The target is a DUF6941 family protein from Rhodococcus. Its site consists mainly of β-strands, one of which offers its backbone for pairing beside a patch of hydrophobic side chains, with loops at the margins. The binder is a 77-residue minibinder. All structures and binding effects described here are computed, and none is measured.

Target sequence: MRIAAAFLATQVTMPEGAGILNVLDAGVSWIDRPSYPAPLSLRLAIFVQPAPEEYGTTVDMTMEIRDESTSDISQPGLKVAALKGKIEPTLNATANGDSFGVLVPLVIDLGSVPIPFHGHYRIKLCVGNAETAVDFQARVSEA

Starting binder sequence: MLAEVEVEFDEDEPRILVSVVLRFPGYIVSWEVEAEVEEGLSDEELEARGLRLARQFFDDLLNRRVRLRVRRRRRRR

Predicted complex (target, then binder):
Amino acid sequence: MRIAAAFLATQVTMPEGAGILNVLDAGVSWIDRPSYPAPLSLRLAIFVQPAPEEYGTTVDMTMEIRDESTSDISQPGLKVAALKGKIEPTLNATANGDSFGVLVPLVIDLGSVPIPFHGHYRIKLCVGNAETAVDFQARVSEA
Amino acid sequence: MLAEVEVEFDEDEPRILVSVVLRFPGYIVSWEVEAEVEEGLSDEELEARGLRLARQFFDDLLNRRVRLRVRRRRRRR
């Protein structure tokens, strides 16, 4: 399985039907708050694409947010949030068995995740053997 | 889309494992979240705690039809 896209946005909804997302302000890479701790108030939008052999199988997923401001010091940063999950593609709408499947949308609401300090944060997403990262800065807003 | 929330309570170490299963045409997605809870919660209180935790990450998707179930686990392996 491959991760076709992953990004932060202020609003993400999934309309009835399938395969699409409504997205407002896609590609957020920083937040400004007067003080910390503060809520992240963003959603994570993800598109994955199954390989033909993955239909009818279960693929593991993980999402983890860490404070990476001090990762150069060779200690893992503070874990702020984590989820474990699974995805099972059941129908390849492309219908020839040898092609990659359609895009599959996933949404995780990170709005209530508490961000403890200003700094550099990384959302690490793993889907099977595929992985990606979405970085953001937490900044103190000017008064 | 059909959404199910299952709350599994560990009586040996007071915590819940909340599984959110989302069934779409052509794929199924599940996510797990764990949290510690107080001892002595009723099934209704566990349901409320589990649903609140699930909504923390998946609120928009769970505003549709949701099936909710609680399981108590008496001992660990």
């Amino acid at each position: 399985m491959r991760i076709a896209a992953a990004f932060l946005a202020t609003q993400v909804t999934m309309p009835e039907g399938a395969g699409i997302l409504n997205v407002l302000d896609a590609g957020v890479s920083w937040i400004d708050r007067p003080s910390y701790p503060a809520p992240l108030s963003l959603r994570l939008a993800i598109f994955v694409q199954p390989a033909p052999e993955e239909y009818g199988t279960t693929v593991d997923m993980t999402m983890e947010i860490r404070d990476e401001s001090t990762s150069d010091i060779s200690q893992p940063g503070l874990k702020v949030a984590a989820l474990k999950g699974k995805i099972e593609p059941t129908l390849n709408a492309t219908a020839n068995g040898d092609s990659f499947g359609v895009l599959v949308p996933l949404v995780i609401d990170l709005g209530s995740v508490p961000i403890p300090f200003h700094g550099h944060y990384r959302i690490k997403l793993c889907v099977g053997n595929a992985e990606t990262a979405v970085d953001f800065q937490a900044r103190v807003s000017e008064a | 889309m059909l959404a199910e929330v299952e709350v599994e309570f560990d009586e040996d170490e007071p915590r819940i494992l909340v599984s959110v299963v989302l069934r779409f045409p052509g794929y199924i997605v599940s996510w797990e979240v764990e949290a510690e809870v107080e001892e002595g919660l009723s099934d209704e209180e566990l349901e409320a705690r589990g649903l609140r935790l699930a909504r923390q990450f998946f609120d928009d998707l769970l505003n549709r039809r949701v099936r909710l179930r609680v399981r108590r686990r008496r001992r660990r392996r």

In the starting model, the binder's third strand and the loop before it lie along target residues K84 to L91, joined to them by backbone hydrogen bonds from binder G26, I28, S30 and E32. The intervening binder side chains, Y27, V29, W31 and V33, rest on the target's hydrophobic patch. Binder F57 and F58 meet target I108, while binder F24 and L61 meet target M14. Every substitution is made in the binder, and each mutant is compared with the working design, the best sequence up to that point.

## Mutant 1: positions 27 and 60

Y to W at position 27, with D to N at position 60, is likely a wash. The larger ring keeps the backbone hydrogen bond to target T90 and the packing on V104, and also reaches target G19 and P105. In the second helix, binder N60 donates a hydrogen bond to the backbone of target V12, whereas the aspartate only grazed target T13 and R43. The added contacts bring no net predicted gain, and neither substitution is kept.

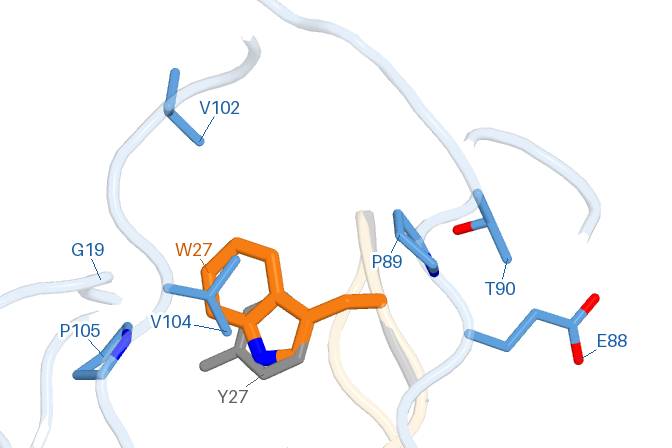
Y to W at position 27 near target G19, T90, V104 and P105, with the old side chain gray, the new one orange and target residues blue. Dashes in these pictures mark polar contacts in a single prediction; only those that persist from model to model count as bonds in the text.

## Mutant 2: positions 57 and 58

For F to K at position 57 with F to Y at position 58, predicted affinity is compromised. Binder F57, at the end of the first helix, lies against target L83 and I108 and shares a backbone hydrogen bond with D109; lysine holds no lasting contact. Tyrosine in the adjoining loop gives up target I108 and only brushes L83, which binder V33 also loses. More polar side chains probably suit this hydrophobic surface poorly, although their separate effects are unresolved.

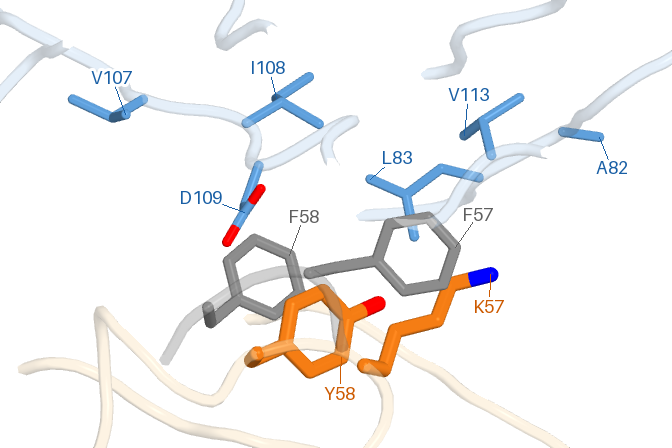
F to K at position 57 and F to Y at position 58, with target L83, I108 and D109.

## Mutant 3: positions 27 and 29

The computed verdict on Y to R at position 27 with V to I at position 29 is greatly reduced binding. Beforehand, binder Y27 covers target V104 and binder V29 sits against target I87 and L106. The mutant cannot be placed reliably on the target, so there are no new contacts to explain the loss or assign it to either substitution.

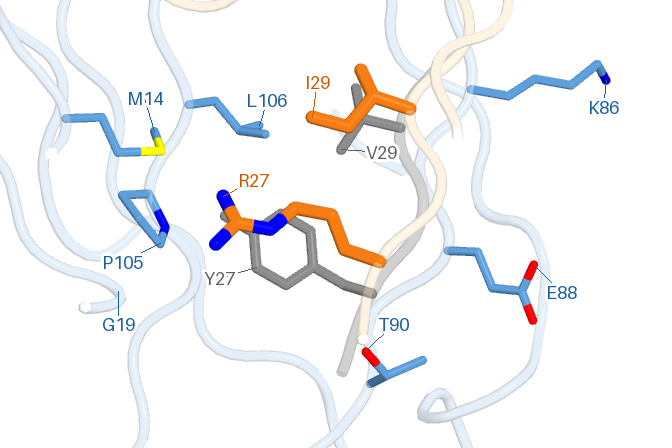
Y to R at position 27 and V to I at position 29, with target E88, T90, P105 and L106.

## Mutant 4: position 59

With D to P at position 59, the binder is predicted to hold the target more tightly. The aspartate, at the start of the second helix, has no stable partner on the target. Proline packs against target R43 and D109, and neighbouring binder F58 gains contact with target L83. Proline often suits the first turn of a helix and may steady this corner, while also removing a negative charge near target D109. This mutant becomes the working design.

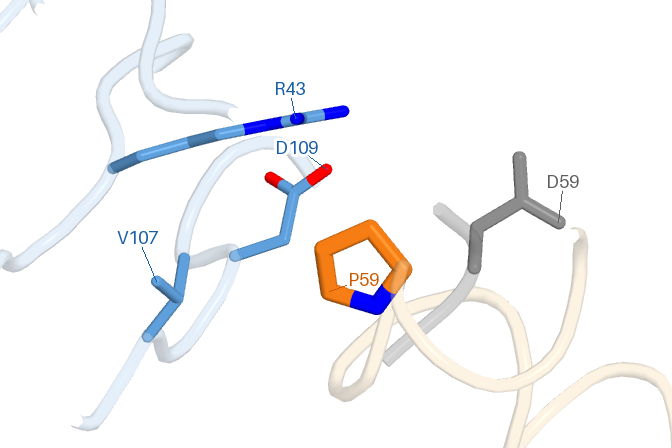
D to P at position 59, with target R43, V107 and D109.

## Mutant 5: position 31

W to V at position 31 sharply compromises modelled affinity. From the third strand, the tryptophan spreads across target M61, L83, K84, G85 and I108, whereas valine only skims target K86 and L106. The binder shifts, losing its hydrogen bonds to target T90 while picking up contacts with target G17, G19 and N92. The broad indole ring appears to anchor the strand in a way that a small aliphatic group cannot.

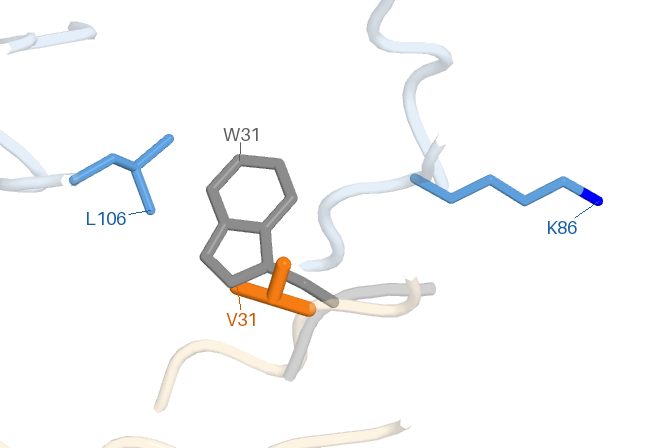
W to V at position 31, with target K86 and L106 and the old binder laid onto the new pose.

## Mutant 6: positions 28 and 31

In the model, I to Y at position 28 with W to Y at position 31 renders the binder far less sticky toward the target. Binder Y28 preserves backbone pairing with target E88 but loses the isoleucine's packing on T90, and binder Y31 scarcely reaches target K84 and G85. The binder moves, and a new salt bridge from its R64 to target E16 does not make up the deficit. Loss of the indole is a plausible cause, though this pair does not isolate it.

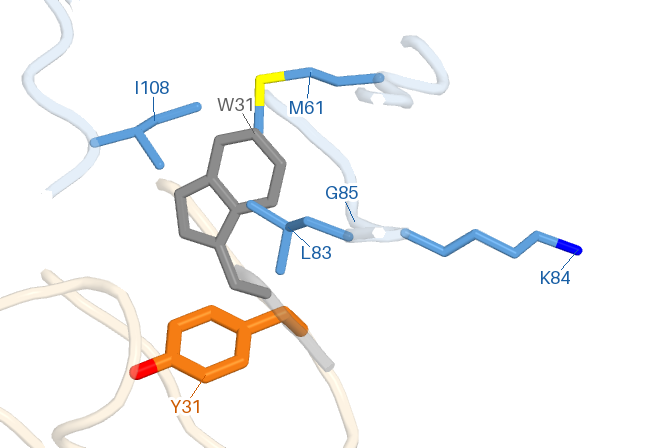
W to Y at position 31, with target M61, L83, K84, G85 and I108.

## Mutant 7: positions 1 and 58

M to P at position 1, with F to Y at position 58, is likely a setback. Neither residue at position 1 engages the target. Binder F58 rests on target L83, but tyrosine leaves it and makes only glancing contact with target D109. The hydroxyl may be unwelcome on this nonpolar surface, although an indirect effect of the proline cannot be excluded.

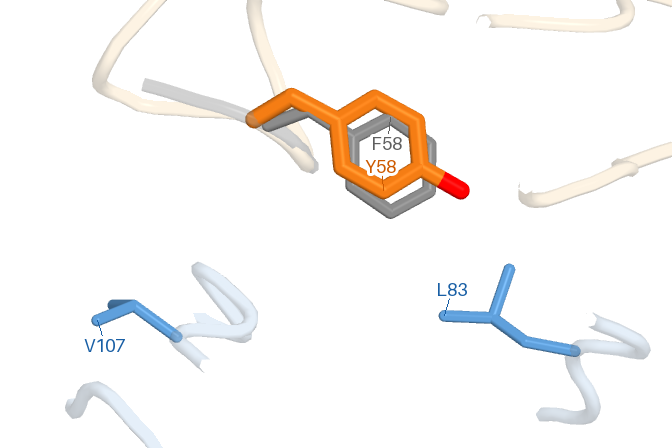
F to Y at position 58, with target L83 and V107.

## Mutant 8: position 24

For F to Y at position 24, predicted affinity is essentially unaltered. Either ring, projecting from the second strand, lies against target M14. The hydroxyl seems to be accommodated without adding anything, and the working design retains phenylalanine.

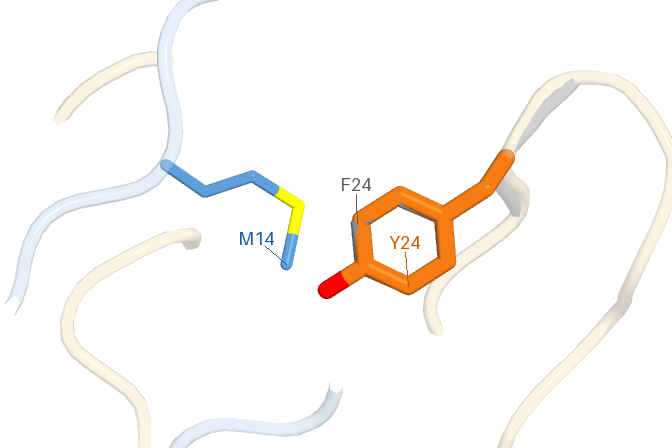
F to Y at position 24, with target M14.

## Mutant 9: position 32

The computed verdict on E to A at position 32 is unchanged binding. This third-strand residue pairs with target K84 through its backbone, which alanine does equally well. The glutamate side chain therefore seems to contribute little, despite the opposite charge of its partner. Alanine is not carried forward.

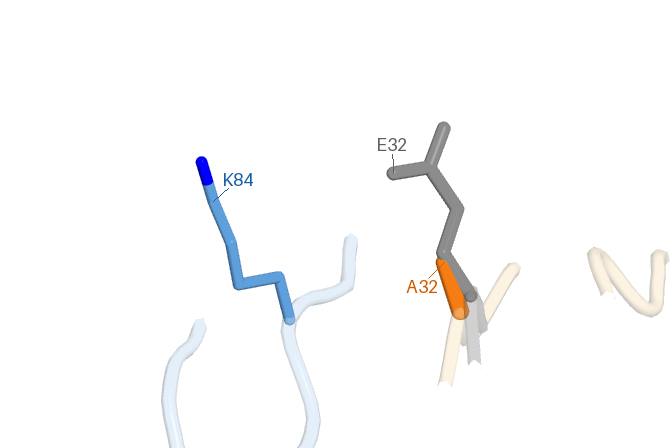
E to A at position 32, with target K84.

## Mutant 10: position 32

With E to Q at position 32, the binder is expected to bind much as before. Glutamine removes the charge while keeping the length, and the backbone bond to target K84 persists. The charge again appears dispensable, and the working design stays as it is.

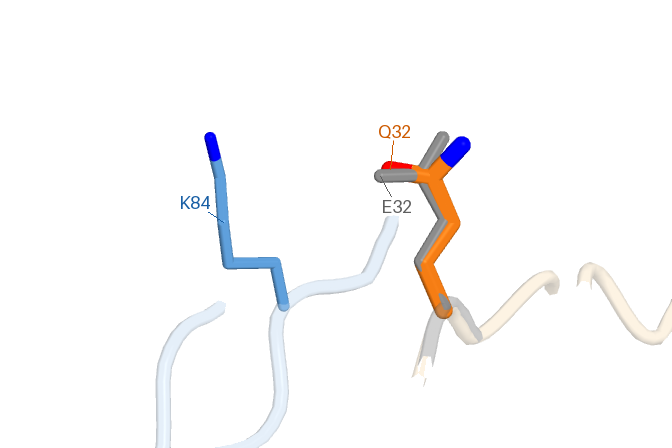
E to Q at position 32, with target K84.

## Mutant 11: positions 32 and 56

E to F at position 32, with Q to L at position 56, lowers predicted affinity. Phenylalanine keeps the backbone pairing and adds packing along target K84, G85 and K86. In the first helix, however, binder Q56 sits against target S112, and leucine only grazes S112 and D109. Binder F58 and P59 also lose target L83 and R43, respectively. Loosening around the helices may outweigh the new strand contacts, but either substitution could be responsible.

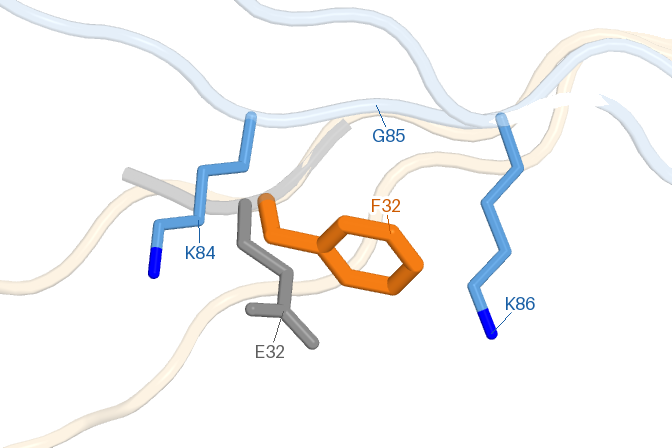
E to F at position 32, with target K84, G85 and K86.

## Mutant 12: position 27

In the model, Y to N at position 27 leaves the binder less sticky toward the target. In the working design, binder Y27 packs against target V104 and P105 and hydrogen-bonds to the backbone of P105. Asparagine retains target V104 and the backbone bond to T90 but loses P105 altogether, probably because it is too short to span that surface.

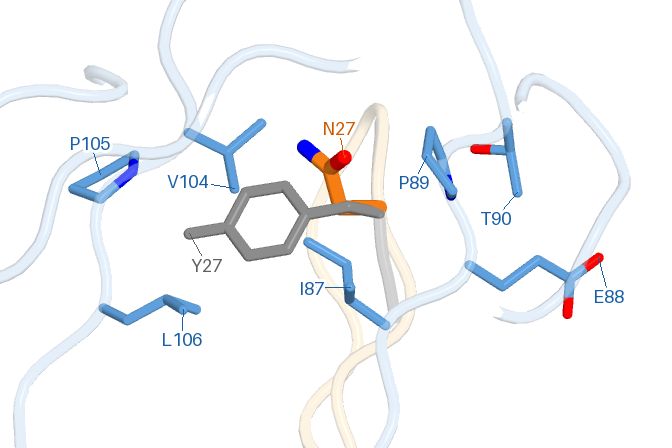
Y to N at position 27, with target T90, V104 and P105.

## Mutant 13: position 27

Y to M at position 27 is likely a step backward. Methionine keeps the backbone bond to target T90 and settles against target I87, P89 and V104, but lacks the tyrosine's packing and hydrogen bond at P105. Hydrophobic contact alone seems insufficient. A flat ring that reaches target P105 may be what matters, which also fits the tolerance of tryptophan in mutant 1.

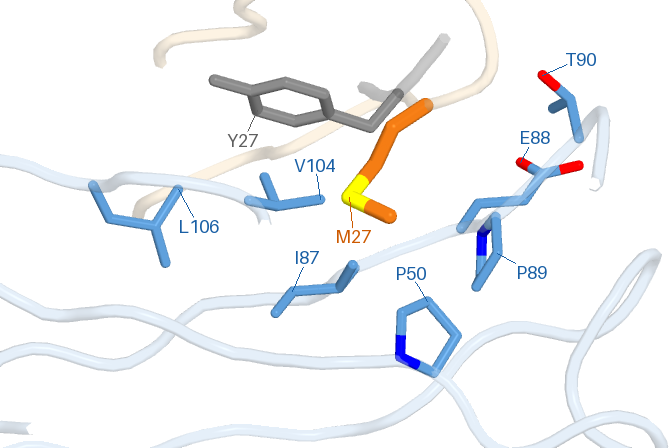
Y to M at position 27, with target I87, P89, T90 and V104.

## Mutant 14: positions 30 and 59

For S to R at position 30 with P to G at position 59, predicted affinity is reduced. Arginine maintains the third strand's backbone pairing with target K86. Glycine loses the proline's contacts with target R43 and D109, and binder F58 lets go of target L83. This reverses the contacts gained in mutant 4, suggesting that the flexible glycine is costly, though arginine may contribute.

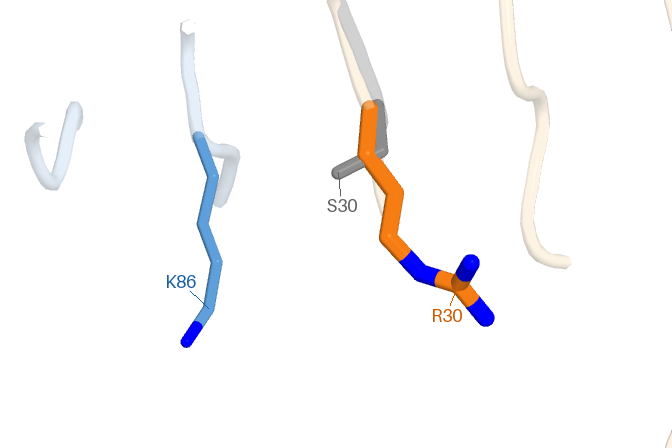
S to R at position 30, with target K86.

## Mutant 15: positions 30 and 32

The computed verdict on S to R at position 30 with E to S at position 32 is much weaker binding. The strand slips by two residues: binder position 30 pairs with target E88 instead of K86, and position 32 with target K86 instead of K84. Binder F58 also loses target L83. The altered register presumably displaces side chains from their hydrophobic partners, but the contacts do not show why it slips.

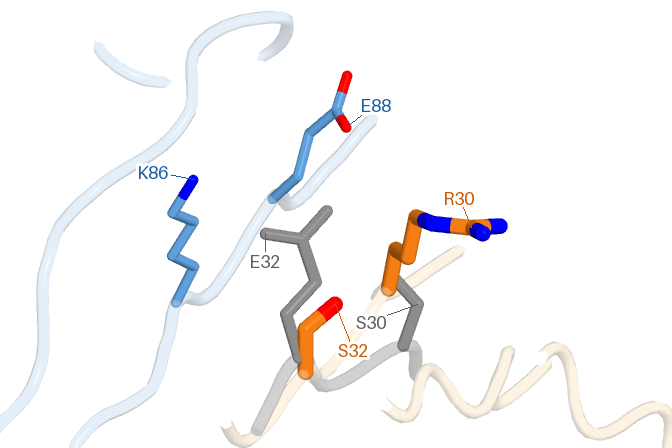
S to R at position 30 and E to S at position 32, with target K86 and E88 and the old binder laid onto the new pose.

## Mutant 16: positions 27 and 31

With Y to L at position 27 and W to V at position 31, the binder is predicted to hold the target far more loosely. Leucine lacks the tyrosine's hydrogen bonds and only brushes the region around target T90 and V104. Valine trades the tryptophan's broad footing for faint contact with target K86 and L106, and the binder changes position. The valine is very damaging alone, so the leucine's share is uncertain.

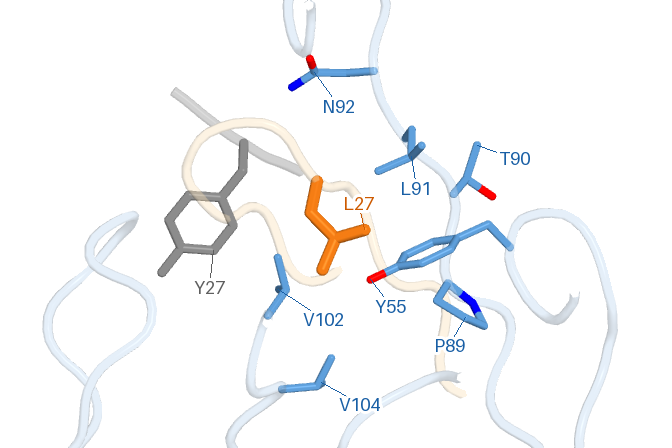
Y to L at position 27, with target Y55, T90, L91 and V104 and the old binder laid onto the new pose.

## Mutant 17: position 31

W to Y at position 31 compromises modelled affinity. Tyrosine retains target L83 but loses M61, K84, G85 and I108. Binder V29, V33 and P59 also lose contacts, although binder F57 gains target I108 and L110. The penalty is milder than with valine, consistent with a smaller ring replacing only part of the indole's surface. The working design keeps tryptophan.

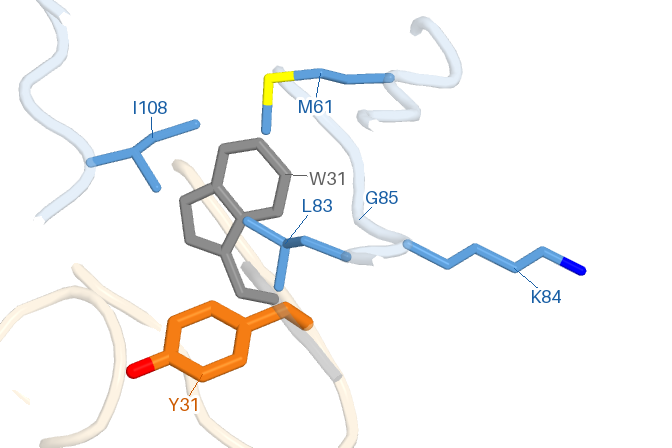
W to Y at position 31, with target M61, L83, K84, G85 and I108.

## Mutant 18: positions 32 and 70

In the model, E to S at position 32 with V to Y at position 70 makes the binder stickier toward the target. Serine keeps the backbone pairing with target K84 and adds a hydrogen bond from its hydroxyl to that residue's backbone. Position 70, in the fourth strand, makes no sustained target contact before or after. The new bond could explain the gain, but serine is never tested alone and also occurs in the slipped mutant 15, and tyrosine might act through the binder's fold. Both substitutions enter the working design.

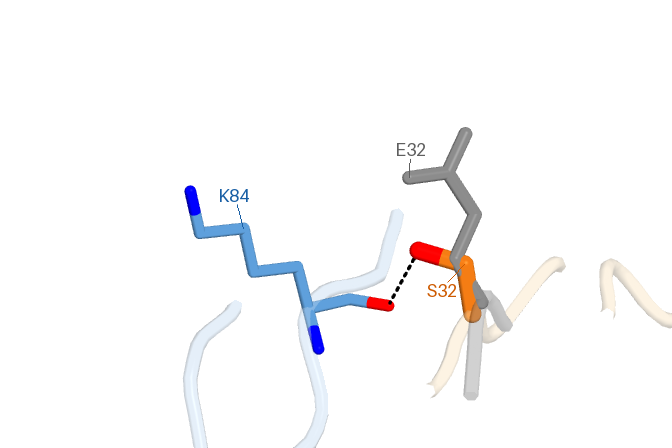
E to S at position 32, with target K84.

## The resulting design and the target's preferences

The best design overall is mutant 18, which carries E to S at position 32, D to P at position 59 and V to Y at position 70. It is predicted to bind far better than the starting design, and its interface is modelled with confidence.

Final binder sequence: MLAEVEVEFDEDEPRILVSVVLRFPGYIVSWSVEAEVEEGLSDEELEARGLRLARQFFPDLLNRRVRLRYRRRRRRR

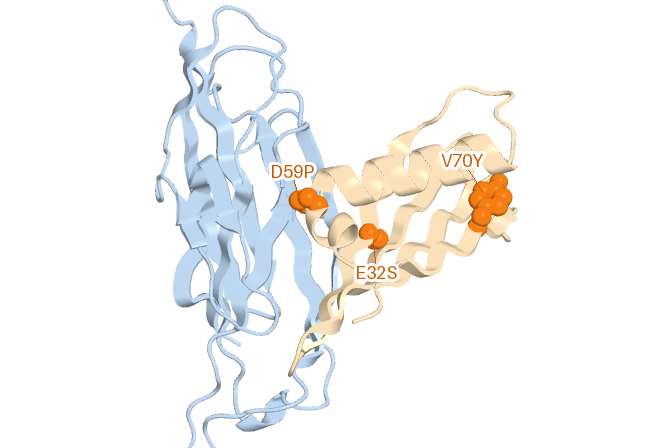
The whole final complex, with the target pale blue, the binder pale orange and side chains that differ from the start as orange spheres.

The predictions favor a binder strand paired in register with target K84 to L91, with large aromatic side chains on the adjacent hydrophobic patch. Binder position 31 does best with tryptophan, spanning target M61, L83 and I108. Position 27 favors a ring that reaches target V104 and P105, and binder V29 packs between these two anchors. Binder position 32 tolerates alanine or glutamine, and serine is favored there when accompanied by binder S30 and Y70. Position 24 accepts phenylalanine or tyrosine against target M14.

Where the binder's helices meet, the predictions favor phenylalanines at positions 57 and 58 against target L83, followed by proline at 59 against target R43 and D109, the only substitution to give a gain on its own. They disfavor smaller residues at position 31 and nonaromatic ones at 27. On the weaker evidence of paired substitutions, they also argue against more polar side chains at 57 and 58, glycine at 59, arginine at 30, and phenylalanine at 32 combined with leucine at 56.